# A minibinder for the DUF1801 domain-containing protein of uncultured Roseivirga sp.

The target is a DUF1801 domain-containing protein from uncultured Roseivirga sp., and the binder is a 63-residue minibinder.

Target sequence: MQPNSQQVIDFLDQAQHPLRSEIDYLRNIINNSAPELTEHIKWNAPSFMLNGDDCITFNLPPNQKTIRLVFHQGAKKKEQPSARFISDTPDWFKWATNDRAVVTFSSKEDIKSKEEQIITLIKEWVSKN

Starting binder sequence: ETIQDKYIKILVKQATKEIQKDPDDISEFLRYAKLVLDEENFKKFMEELEKKYGPEKIKKYLQ

Predicted structure:
């Protein structure tokens, strides 16, 4: 566990989200897949930075029944890519623009069913940032 | 009041914090809000911000 993870643990302890074990499972997948990322809290959710700019951010809808991961390129303005930032993505990797996508999980079983593909997607996303 | 209306209020409150920071911070947050809200609720979110800060200022950040 990285030292910066304590901020996230403290936040999640306070939040008491019913899907806490699922959130932690995904956090572990991200941290193990891309140890170069720094974890912190952004917009009331765990977020992962590369070189000081966020690229994978949790979205925790208020109904508390799903967990989303937002893949993005952070605050720094970048030219919109002419094609999707990474290729050969599964249908559940929902593109909003060429450089922004969302993945939604409803249960730990849902996470596990996607786990090997999510690891690949995380590594590819981070390597191209 | 719906769950989505409560969520919009939470997001508006977060946007007011971001607008006090670097202009890139509020722009990033608006792109995030657009991604996580459906079209109808994103419109409501933007209307609330435009009431607070004026539509010209807010729309510039969304570019």
């Amino acid at each position: 566990m990285q030292p910066n993870s304590q901020q996230v643990i403290d936040f999640l302890d306070q939040a008491q989200h019913p899907l806490r074990s699922e959130i932690d499972y995904l956090r572990n997948i991200i941290n193990n897949s891309a140890p170069e990322l720094t974890e912190h809290i952004k917009w009331n959710a765990p977020s992962f930075m590369l070189n000081g700019d966020d690229c994978i951010t949790f979205n925790l809808p208020p109904n508390q029944k799903t967990i989303r991961l937002v893949f993005h390129q952070g605050a720094k303005k970048k030219e919109q890519p002419s094609a999707r930032f990474i290729s050969d993505t599964p249908d559940w990797f929902k593109w909003a623009t060429n450089d922004r996508a969302v993945v939604t999980f409803s249960s730990k079983e849902d996470i596990k069913s996607k786990e090997e593909q999510i690891i690949t997607l995380i590594k590819e996303w981070v390597s191209k940032n | 009041e719906t769950i989505q209306d409560k969520y919009i209020k939470i997001l508006v409150k977060q946007a007011t914090k971001e607008i006090q920071k670097d202009p890139d911070d509020i722009s990033e947050f608006l792109r995030y809000a657009k991604l996580v809200l459906d079209e109808e609720n994103f419109k409501k979110f933007m209307e609330e911000l435009e009431k607070k800060y004026g539509p010209e200022k807010i729309k510039k950040y969304l570019q």

Every structure and every binding outcome described here is a computer prediction; none has been measured in the laboratory.

1. The first variant is Arg31Lys, on helix 2 of the binder, with the starting design as the baseline. Arg31 packs against the target's Arg100, sits close to that like charge, and its side chain hydrogen-bonds to the backbone of the target's Gly74. Binding after Arg31Lys is predicted to be about the same, so the baseline stays as it is. Lys31 still packs on Arg100 with the like charges close, but the bond to Gly74 is gone. Keeping a long, positively charged side chain probably preserves most of what the position offers.

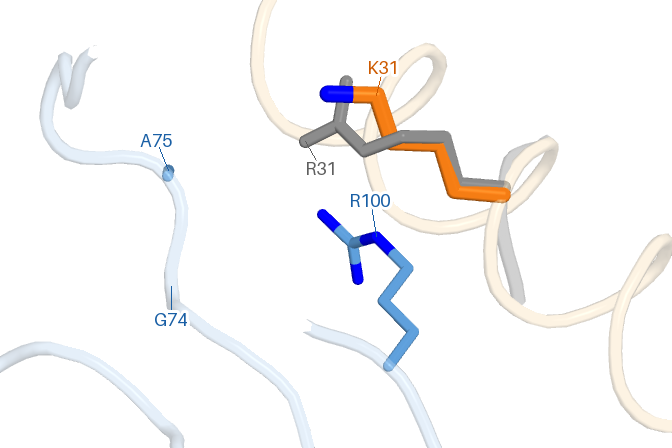
Arg31Lys, with the old side chain in gray, the new one in orange and the target's Gly74, Ala75 and Arg100 in blue. Dashes in these pictures mark polar contacts in a single prediction; the text goes by what most predictions agree on, which may be fewer bonds.

2. This variant joins Gln14Arg + Phe29Trp + Leu35Phe + Val36Met. Gln14 on helix 1 and Phe29 on helix 2 both pack on the target's Trp43. Leu35, also on helix 2, packs on the target's Ala96, Arg100 and Val102, while Val36 packs on Asn59 and uses its backbone to hydrogen-bond with Arg68. For the four substitutions together, binding to the target is predicted to be far lower, and the baseline is kept. The model reaches no reliable placement for this binder, so its new contacts cannot be read. Three of the new side chains are bulkier than the ones they replace, and crowding is a possible cause, but nothing here separates the four.

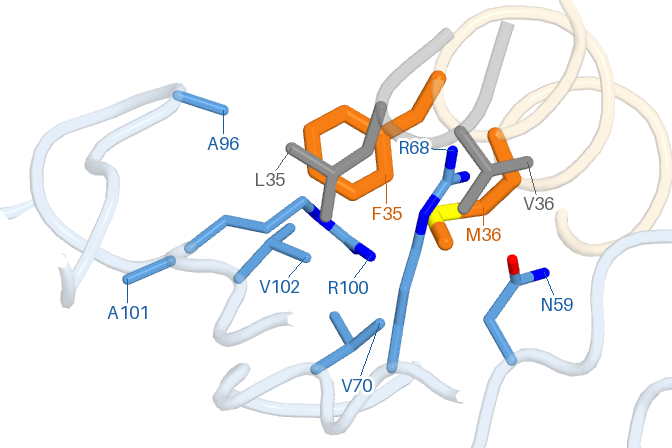
Leu35Phe and Val36Met beside the target's Asn59, Arg68, Val70, Ala96, Arg100, Ala101 and Val102.

3. The next variant is Asp24Gly + Phe29Met, both on helix 2. Asp24 only grazes the target's Ala75, and Phe29 packs on the target's Trp43. Under this variant, interaction with the target is predicted to be essentially unaffected, and neither substitution is carried forward. Gly24 still only grazes Ala75, and Met29 still packs on Trp43. Around them, the binder's Ile10 now packs on the target's Asn44, and Glu28 exchanges its salt bridge with Lys42 for one with Arg100, while Glu18 loses its hydrogen bond to Trp43. Met is nonpolar like Phe, which may be why it can take over the Trp43 contact.

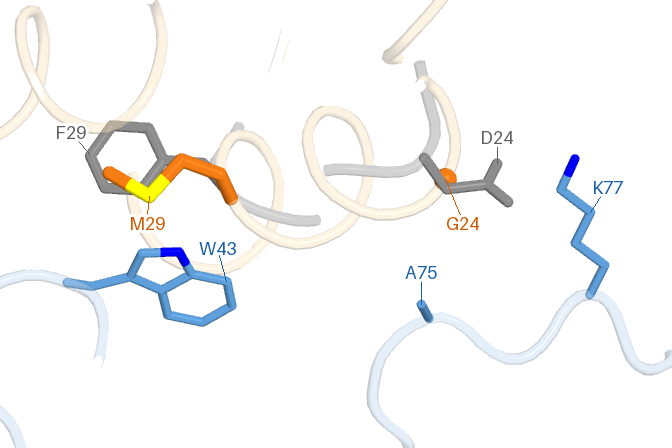
Phe29Met and Asp24Gly near the target's Trp43, Ala75 and Lys77.

4. Here the variant is Glu28His + Tyr32Phe, two more helix 2 positions. Glu28 forms a salt bridge with the target's Lys42, packs on Trp43, Gly74 and Ala75, and hydrogen-bonds to the backbone of Ala75, but it also lies close to the like-charged Asp53 and Asp54. Tyr32 packs on the target's Trp43, Asn59 and Val70, with side-chain hydrogen bonds to Asn59 and to the backbone of Phe58. After Glu28His + Tyr32Phe, the binder is predicted to show a loss in affinity relative to the baseline, which stays in place. His28 packs on Trp43, His72, Gly74 and Ala75 and hydrogen-bonds to Arg100. Phe32 keeps Trp43 and Asn59 but loses Val70 and both hydrogen bonds. Phe has no hydroxyl to make those bonds, a likely part of the loss, though the pair does not show which substitution costs more.

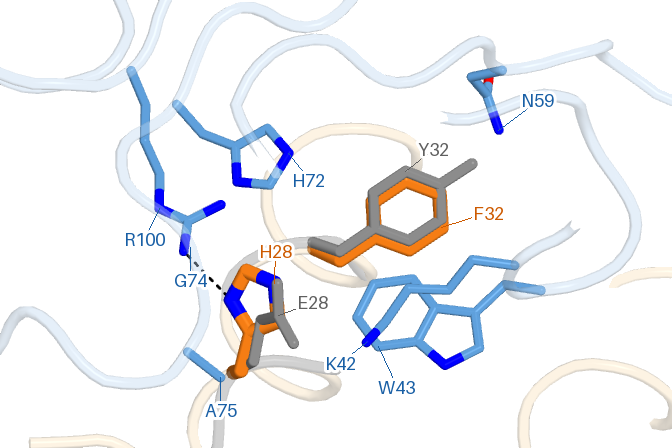
Glu28His and Tyr32Phe against the target's Lys42, Trp43, Asn59, His72, Gly74, Ala75 and Arg100.

5. The variant is Ile10Met, on helix 1. In the baseline, Ile10 has no steady contact with the target. In this model, Ile10Met appears to leave the binder no better or worse at binding the target, and the baseline keeps Ile10. Met10 makes only a glancing contact with the target's Asn44. One nonpolar side chain replaces another where little is being touched, which fits the small effect.

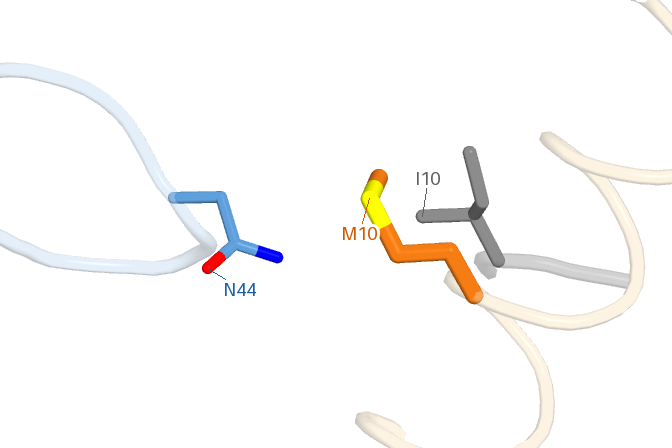
Ile10Met and the target's Asn44.

6. This variant changes position 28 alone: Glu28Asn. As before, Glu28 has its salt bridge with the target's Lys42, its packing on Trp43, Gly74 and Ala75 and its hydrogen bond to the backbone of Ala75, with Asp53 and Asp54 close by. Binding after Glu28Asn is predicted to be stronger, and Asn28 becomes part of the new baseline. Asn28 keeps the packing on Trp43, Gly74 and Ala75 and hydrogen-bonds to the target's Arg100, giving up the salt bridge. The likely reason is that a neutral, polar side chain avoids repulsion from the two aspartates. His28 does not test this cleanly, because it came with Tyr32Phe.

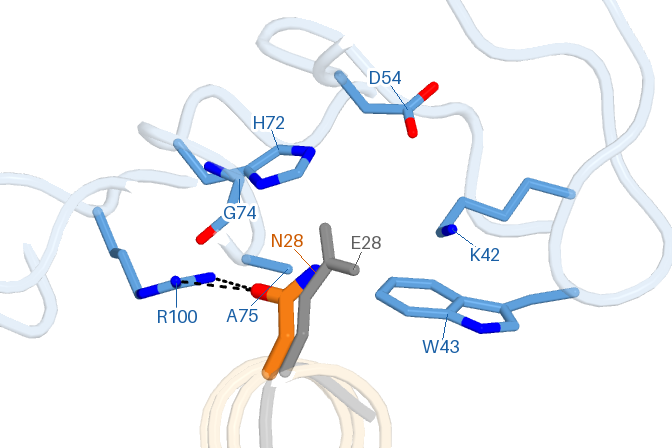
Glu28Asn among the target's Lys42, Trp43, Asp54, His72, Gly74, Ala75 and Arg100.

7. The variant is Arg31Phe, on helix 2. In the current baseline, Arg31 packs on the target's Arg100 with the like charges close, and no longer bonds to Gly74. For Arg31Phe, binding to the target is predicted to be lower, so Arg31 remains. Phe31 still packs on Arg100, and the binder's Asp25 gains a salt bridge with the target's Lys42, yet neither contact rescues the variant. Since Lys is tolerated here and Phe is not, the position probably suits a charged, flexible side chain better than a nonpolar aromatic one.

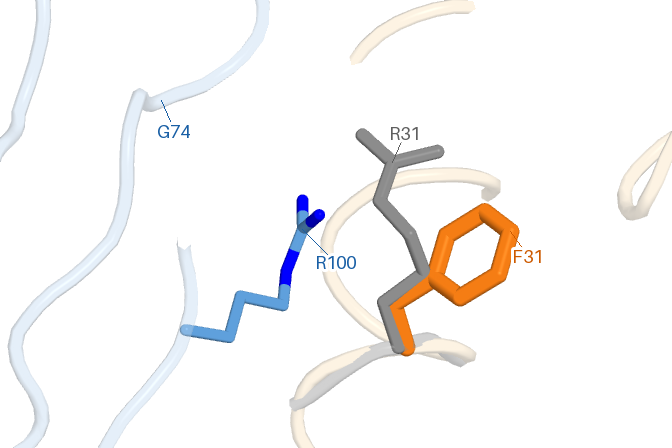
Arg31Phe with the target's Gly74 and Arg100.

8. Next comes Asp25Glu + Leu35Ile, both on helix 2. Asp25 barely reaches the target's Ala75, and Leu35 packs on the target's Ala96, Arg100 and Val102. Under this variant, interaction with the target is predicted to be favored, and both substitutions enter the baseline. Glu25 forms a salt bridge with the target's Lys42. Ile35 keeps the three contacts of Leu35 and adds Val70 and Ala101. Glu is longer than Asp by one carbon, which plausibly helps it reach the lysine, but the gain belongs to the pair and cannot be divided between them.

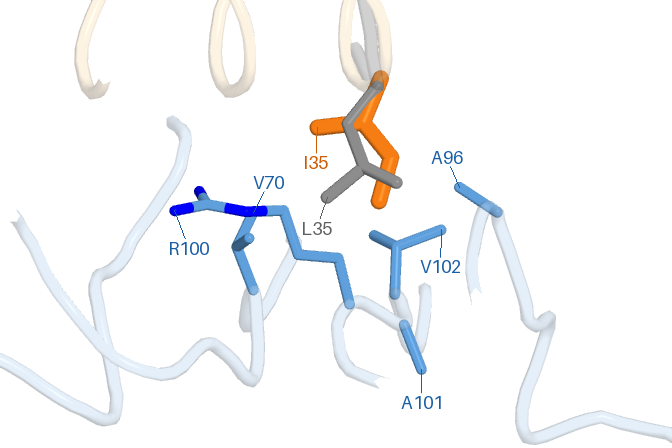
Leu35Ile facing the target's Val70, Ala96, Arg100, Ala101 and Val102.

9. The variant is Gln14Asn, on helix 1, where Gln14 packs on the target's Trp43. After Gln14Asn, the binder is predicted to show near parity in affinity with the baseline, which is left unchanged. Asn14 gives up the Trp43 packing and hydrogen-bonds to the target's Asn44 instead, while Ile35 loses its contacts with Val70 and Ala101. The shorter amide still offers polar chemistry, so one modest contact may simply stand in for another.

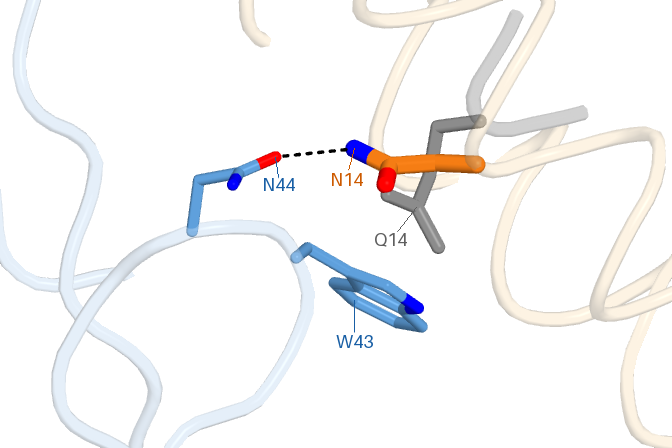
Gln14Asn beside the target's Trp43 and Asn44.

10. Four substitutions come together here: Tyr7Gln + Glu25Leu + Arg31Tyr + Val36Gln. Tyr7, on helix 1, hydrogen-bonds to the target's Asn59 and packs on Pro62. On helix 2, Glu25 has its salt bridge with Lys42, Arg31 packs on Arg100, and Val36 packs on Asn59 while its backbone bonds to Arg68. In this model, the variant appears to leave the binder far worse at binding the target, and the baseline stands. The predicted placement is too uncertain to list new contacts. Leu25 cannot form a salt bridge, and Gln36 puts a polar group where a nonpolar one packed; either may contribute, but no single substitution can be blamed.

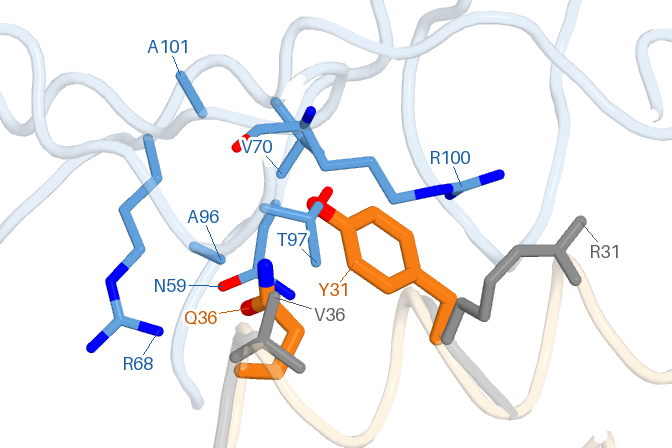
Arg31Tyr and Val36Gln, laid onto the earlier design's pose, near the target's Asn59, Arg68, Val70, Ala96, Thr97, Arg100 and Ala101.

11. Ile10Met is tried on the updated baseline, in which Ile10 on helix 1 just touches the target's Asn44. Binding after Ile10Met is predicted to be about the same, and Ile10 is kept. Met10 touches Asn44 just as lightly. With both the contact and the nonpolar character unchanged, a flat result is unsurprising.

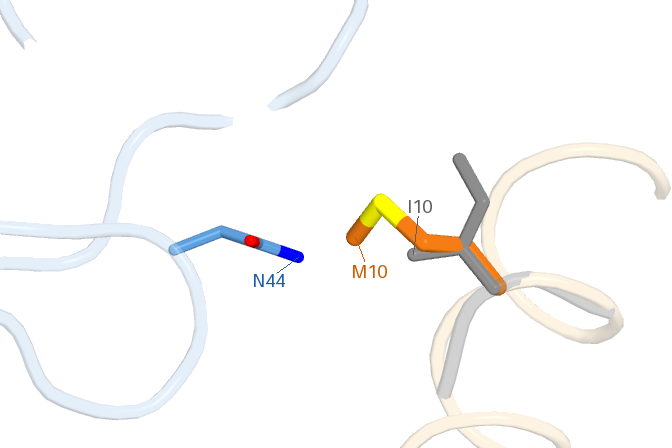
Ile10Met on the updated baseline, with the target's Asn44.

12. The variant is Asn41Ser, on helix 3, away from the interface. Asn41 makes no steady contact with the target. For Asn41Ser, binding to the target is predicted to hold roughly steady, and the baseline keeps Asn41. Ser41 makes no steady contact either, although Ile35 loses Val70 and Ala101 in this model. Swapping one small polar residue for another at a distance from the target probably matters little.

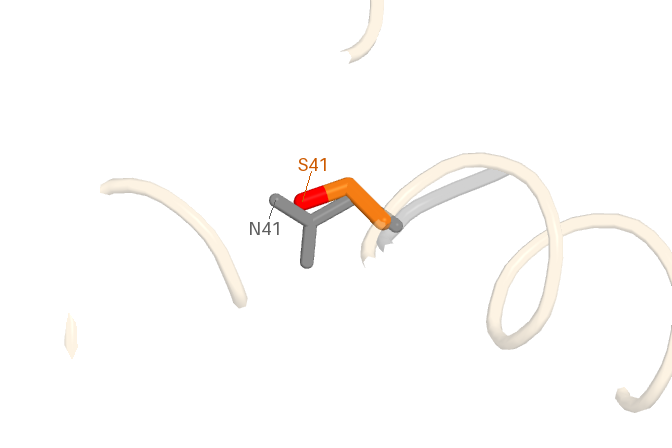
Asn41Ser, with no target residue close enough to be drawn.

13. This variant combines Tyr7Phe + Ile10Lys + Glu25Ala + Phe29Tyr. Tyr7 bonds to the target's Asn59 and packs on Pro62, Ile10 grazes Asn44, Glu25 holds its salt bridge with Lys42, and Phe29 packs on Trp43. Under this variant, interaction with the target is predicted to be strongly disfavored, and none of the four is carried forward. Phe7 keeps Pro62 but loses the hydrogen bond, Lys10 and Ala25 have no steady contact, and Tyr29 still packs on Trp43. Ile35 also loses Val70 and Ala101. The missing hydrogen bond and salt bridge are plausible causes, with their shares unknown.

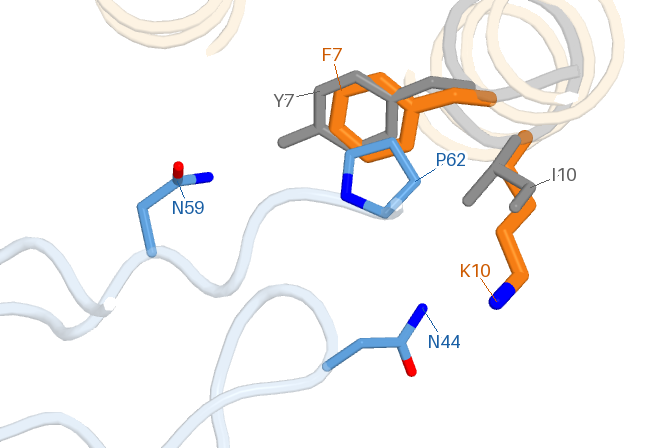
Tyr7Phe and Ile10Lys around the target's Asn44, Asn59 and Pro62.

14. The variant is Ile10Met + Gln20Lys + Pro23Asp + Phe29Met. Ile10 grazes the target's Asn44 and Phe29 packs on its Trp43, while Gln20, on helix 1, and Pro23, on helix 2, have no steady target contact. After these four substitutions, the binder is predicted to show a gain in affinity over the baseline, and all four are carried forward. Met10 now packs properly on Asn44 and Met29 holds Trp43, while Lys20 and Asp23 still touch nothing steadily. Ile35 loses Val70 and Ala101. Ile10Met alone changes little on this same baseline, so the gain needs at least one of the other three; the contacts do not show which.

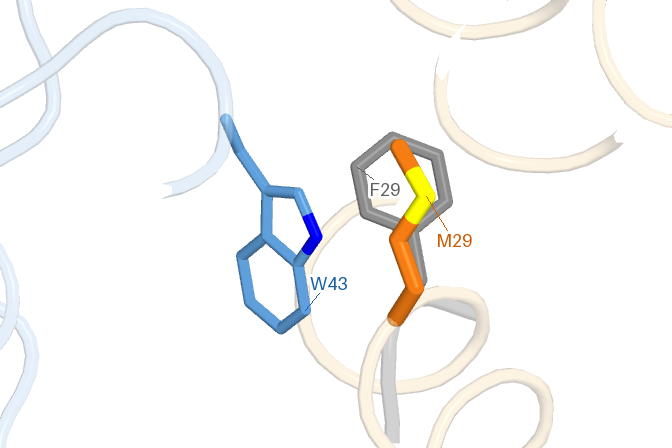
Phe29Met against the target's Trp43.

15. The variant is Leu37Met, in the loop after helix 2. Leu37 has no steady contact with the target. In this model, Leu37Met appears to leave the binder far worse at binding the target, and Leu37 stays. Met37 brushes the target's Arg100 and nothing more. Both side chains are nonpolar and similar in size, and the contacts do not explain so large a drop.

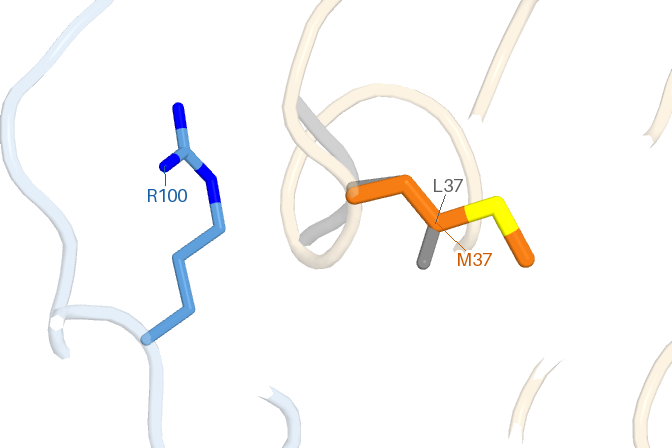
Leu37Met and the target's Arg100, with the old binder laid onto the new pose.

16. This variant pairs Ile26Ala + Arg31Lys on helix 2. Ile26 has no steady contact with the target, and Arg31 packs on the target's Arg100 with the like charges close. Binding after Ile26Ala + Arg31Lys is predicted to be stronger, and both substitutions join the baseline. Ala26 still makes no steady contact. Lys31 keeps its packing on Arg100, now without the close like charge, and that easing of repulsion may help. Arg31Lys alone was neutral on the starting design, but that background differed, so the credit stays with the pair.

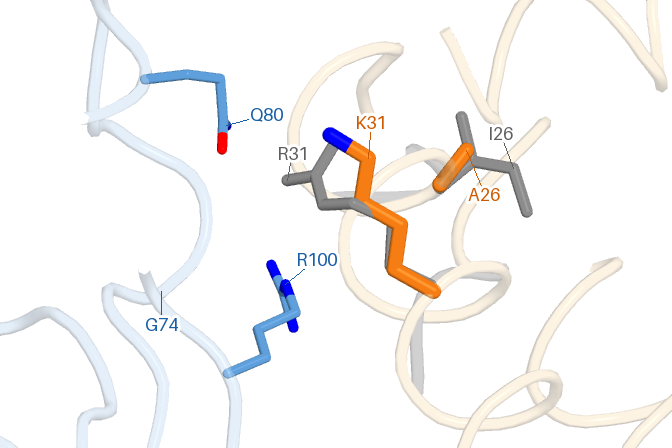
Arg31Lys and Ile26Ala near the target's Gly74, Gln80 and Arg100.

17. The variant is Tyr7Met + Tyr32Ala. Tyr7, on helix 1, hydrogen-bonds to the target's Asn59 and packs on Pro62. Tyr32, on helix 2, packs on the target's Trp43, Thr57, Asn59 and Val70, and its side chain hydrogen-bonds to Asn59 and to the backbone of Phe58. For Tyr7Met + Tyr32Ala, binding to the target is predicted to be far lower, and both tyrosines stay. No dependable placement emerges, so new contacts cannot be described. Neither Met nor Ala has a hydroxyl or an aromatic ring, a likely reason for the drop, though the two losses are not separated.

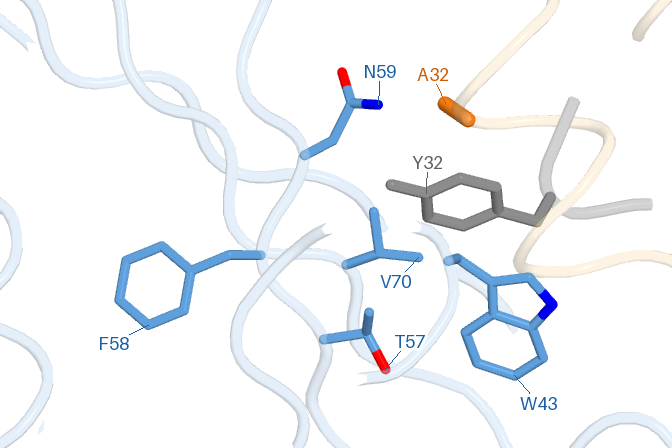
Tyr32Ala and the target's Trp43, Thr57, Phe58, Asn59 and Val70.

The best design overall is the baseline left by Ile26Ala + Arg31Lys. It differs from the start by Ile10Met, Gln20Lys, Pro23Asp, Asp25Glu, Ile26Ala, Glu28Asn, Phe29Met, Arg31Lys and Leu35Ile, and its binding is predicted to be far stronger than the starting design's.

Final binder sequence: ETIQDKYIKMLVKQATKEIKKDDDEASNMLKYAKIVLDEENFKKFMEELEKKYGPEKIKKYLQ

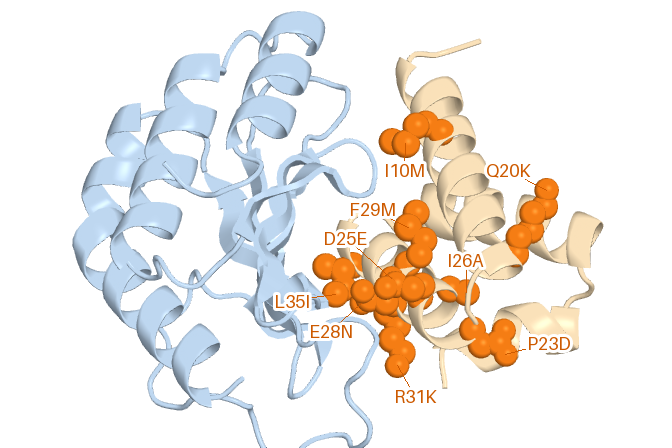
The whole final complex, with the target in pale blue, the binder in pale orange and the side chains that differ from the start as orange spheres.

What this target wants, as far as the predictions go, is a helix 2 that covers Trp43 and Arg100, supported by helix 1 along Asn44, Asn59 and Pro62. The predictions favor tyrosine at binder positions 7 and 32, where a ring packs and a hydroxyl hydrogen-bonds. Every variant that alters either one does worse, though always with other changes present.

At position 28, a neutral, polar Asn is favored over Glu, and this is the clearest gain because it was tested alone. Glu at 25 can pair with the target's Lys42; Leu and Ala there appear only in losing combinations. Position 31 favors a long, positively charged residue, with Lys at least as good as Arg, and Phe alone is worse. Position 29 needs a nonpolar side chain on Trp43. Met serves well there, while Trp and Tyr occur only in poor combinations.

Positions 35 and 36 call for compact nonpolar residues, Ile and Val in the final design. Phe at 35, and Met or Gln at 36, are best avoided for now, though none was tested alone. Position 10 accepts Ile or Met, and position 14 accepts Gln or Asn. Leu37 should be left alone even though it hardly meets the target, since its replacement by Met is costly for reasons the contacts do not reveal.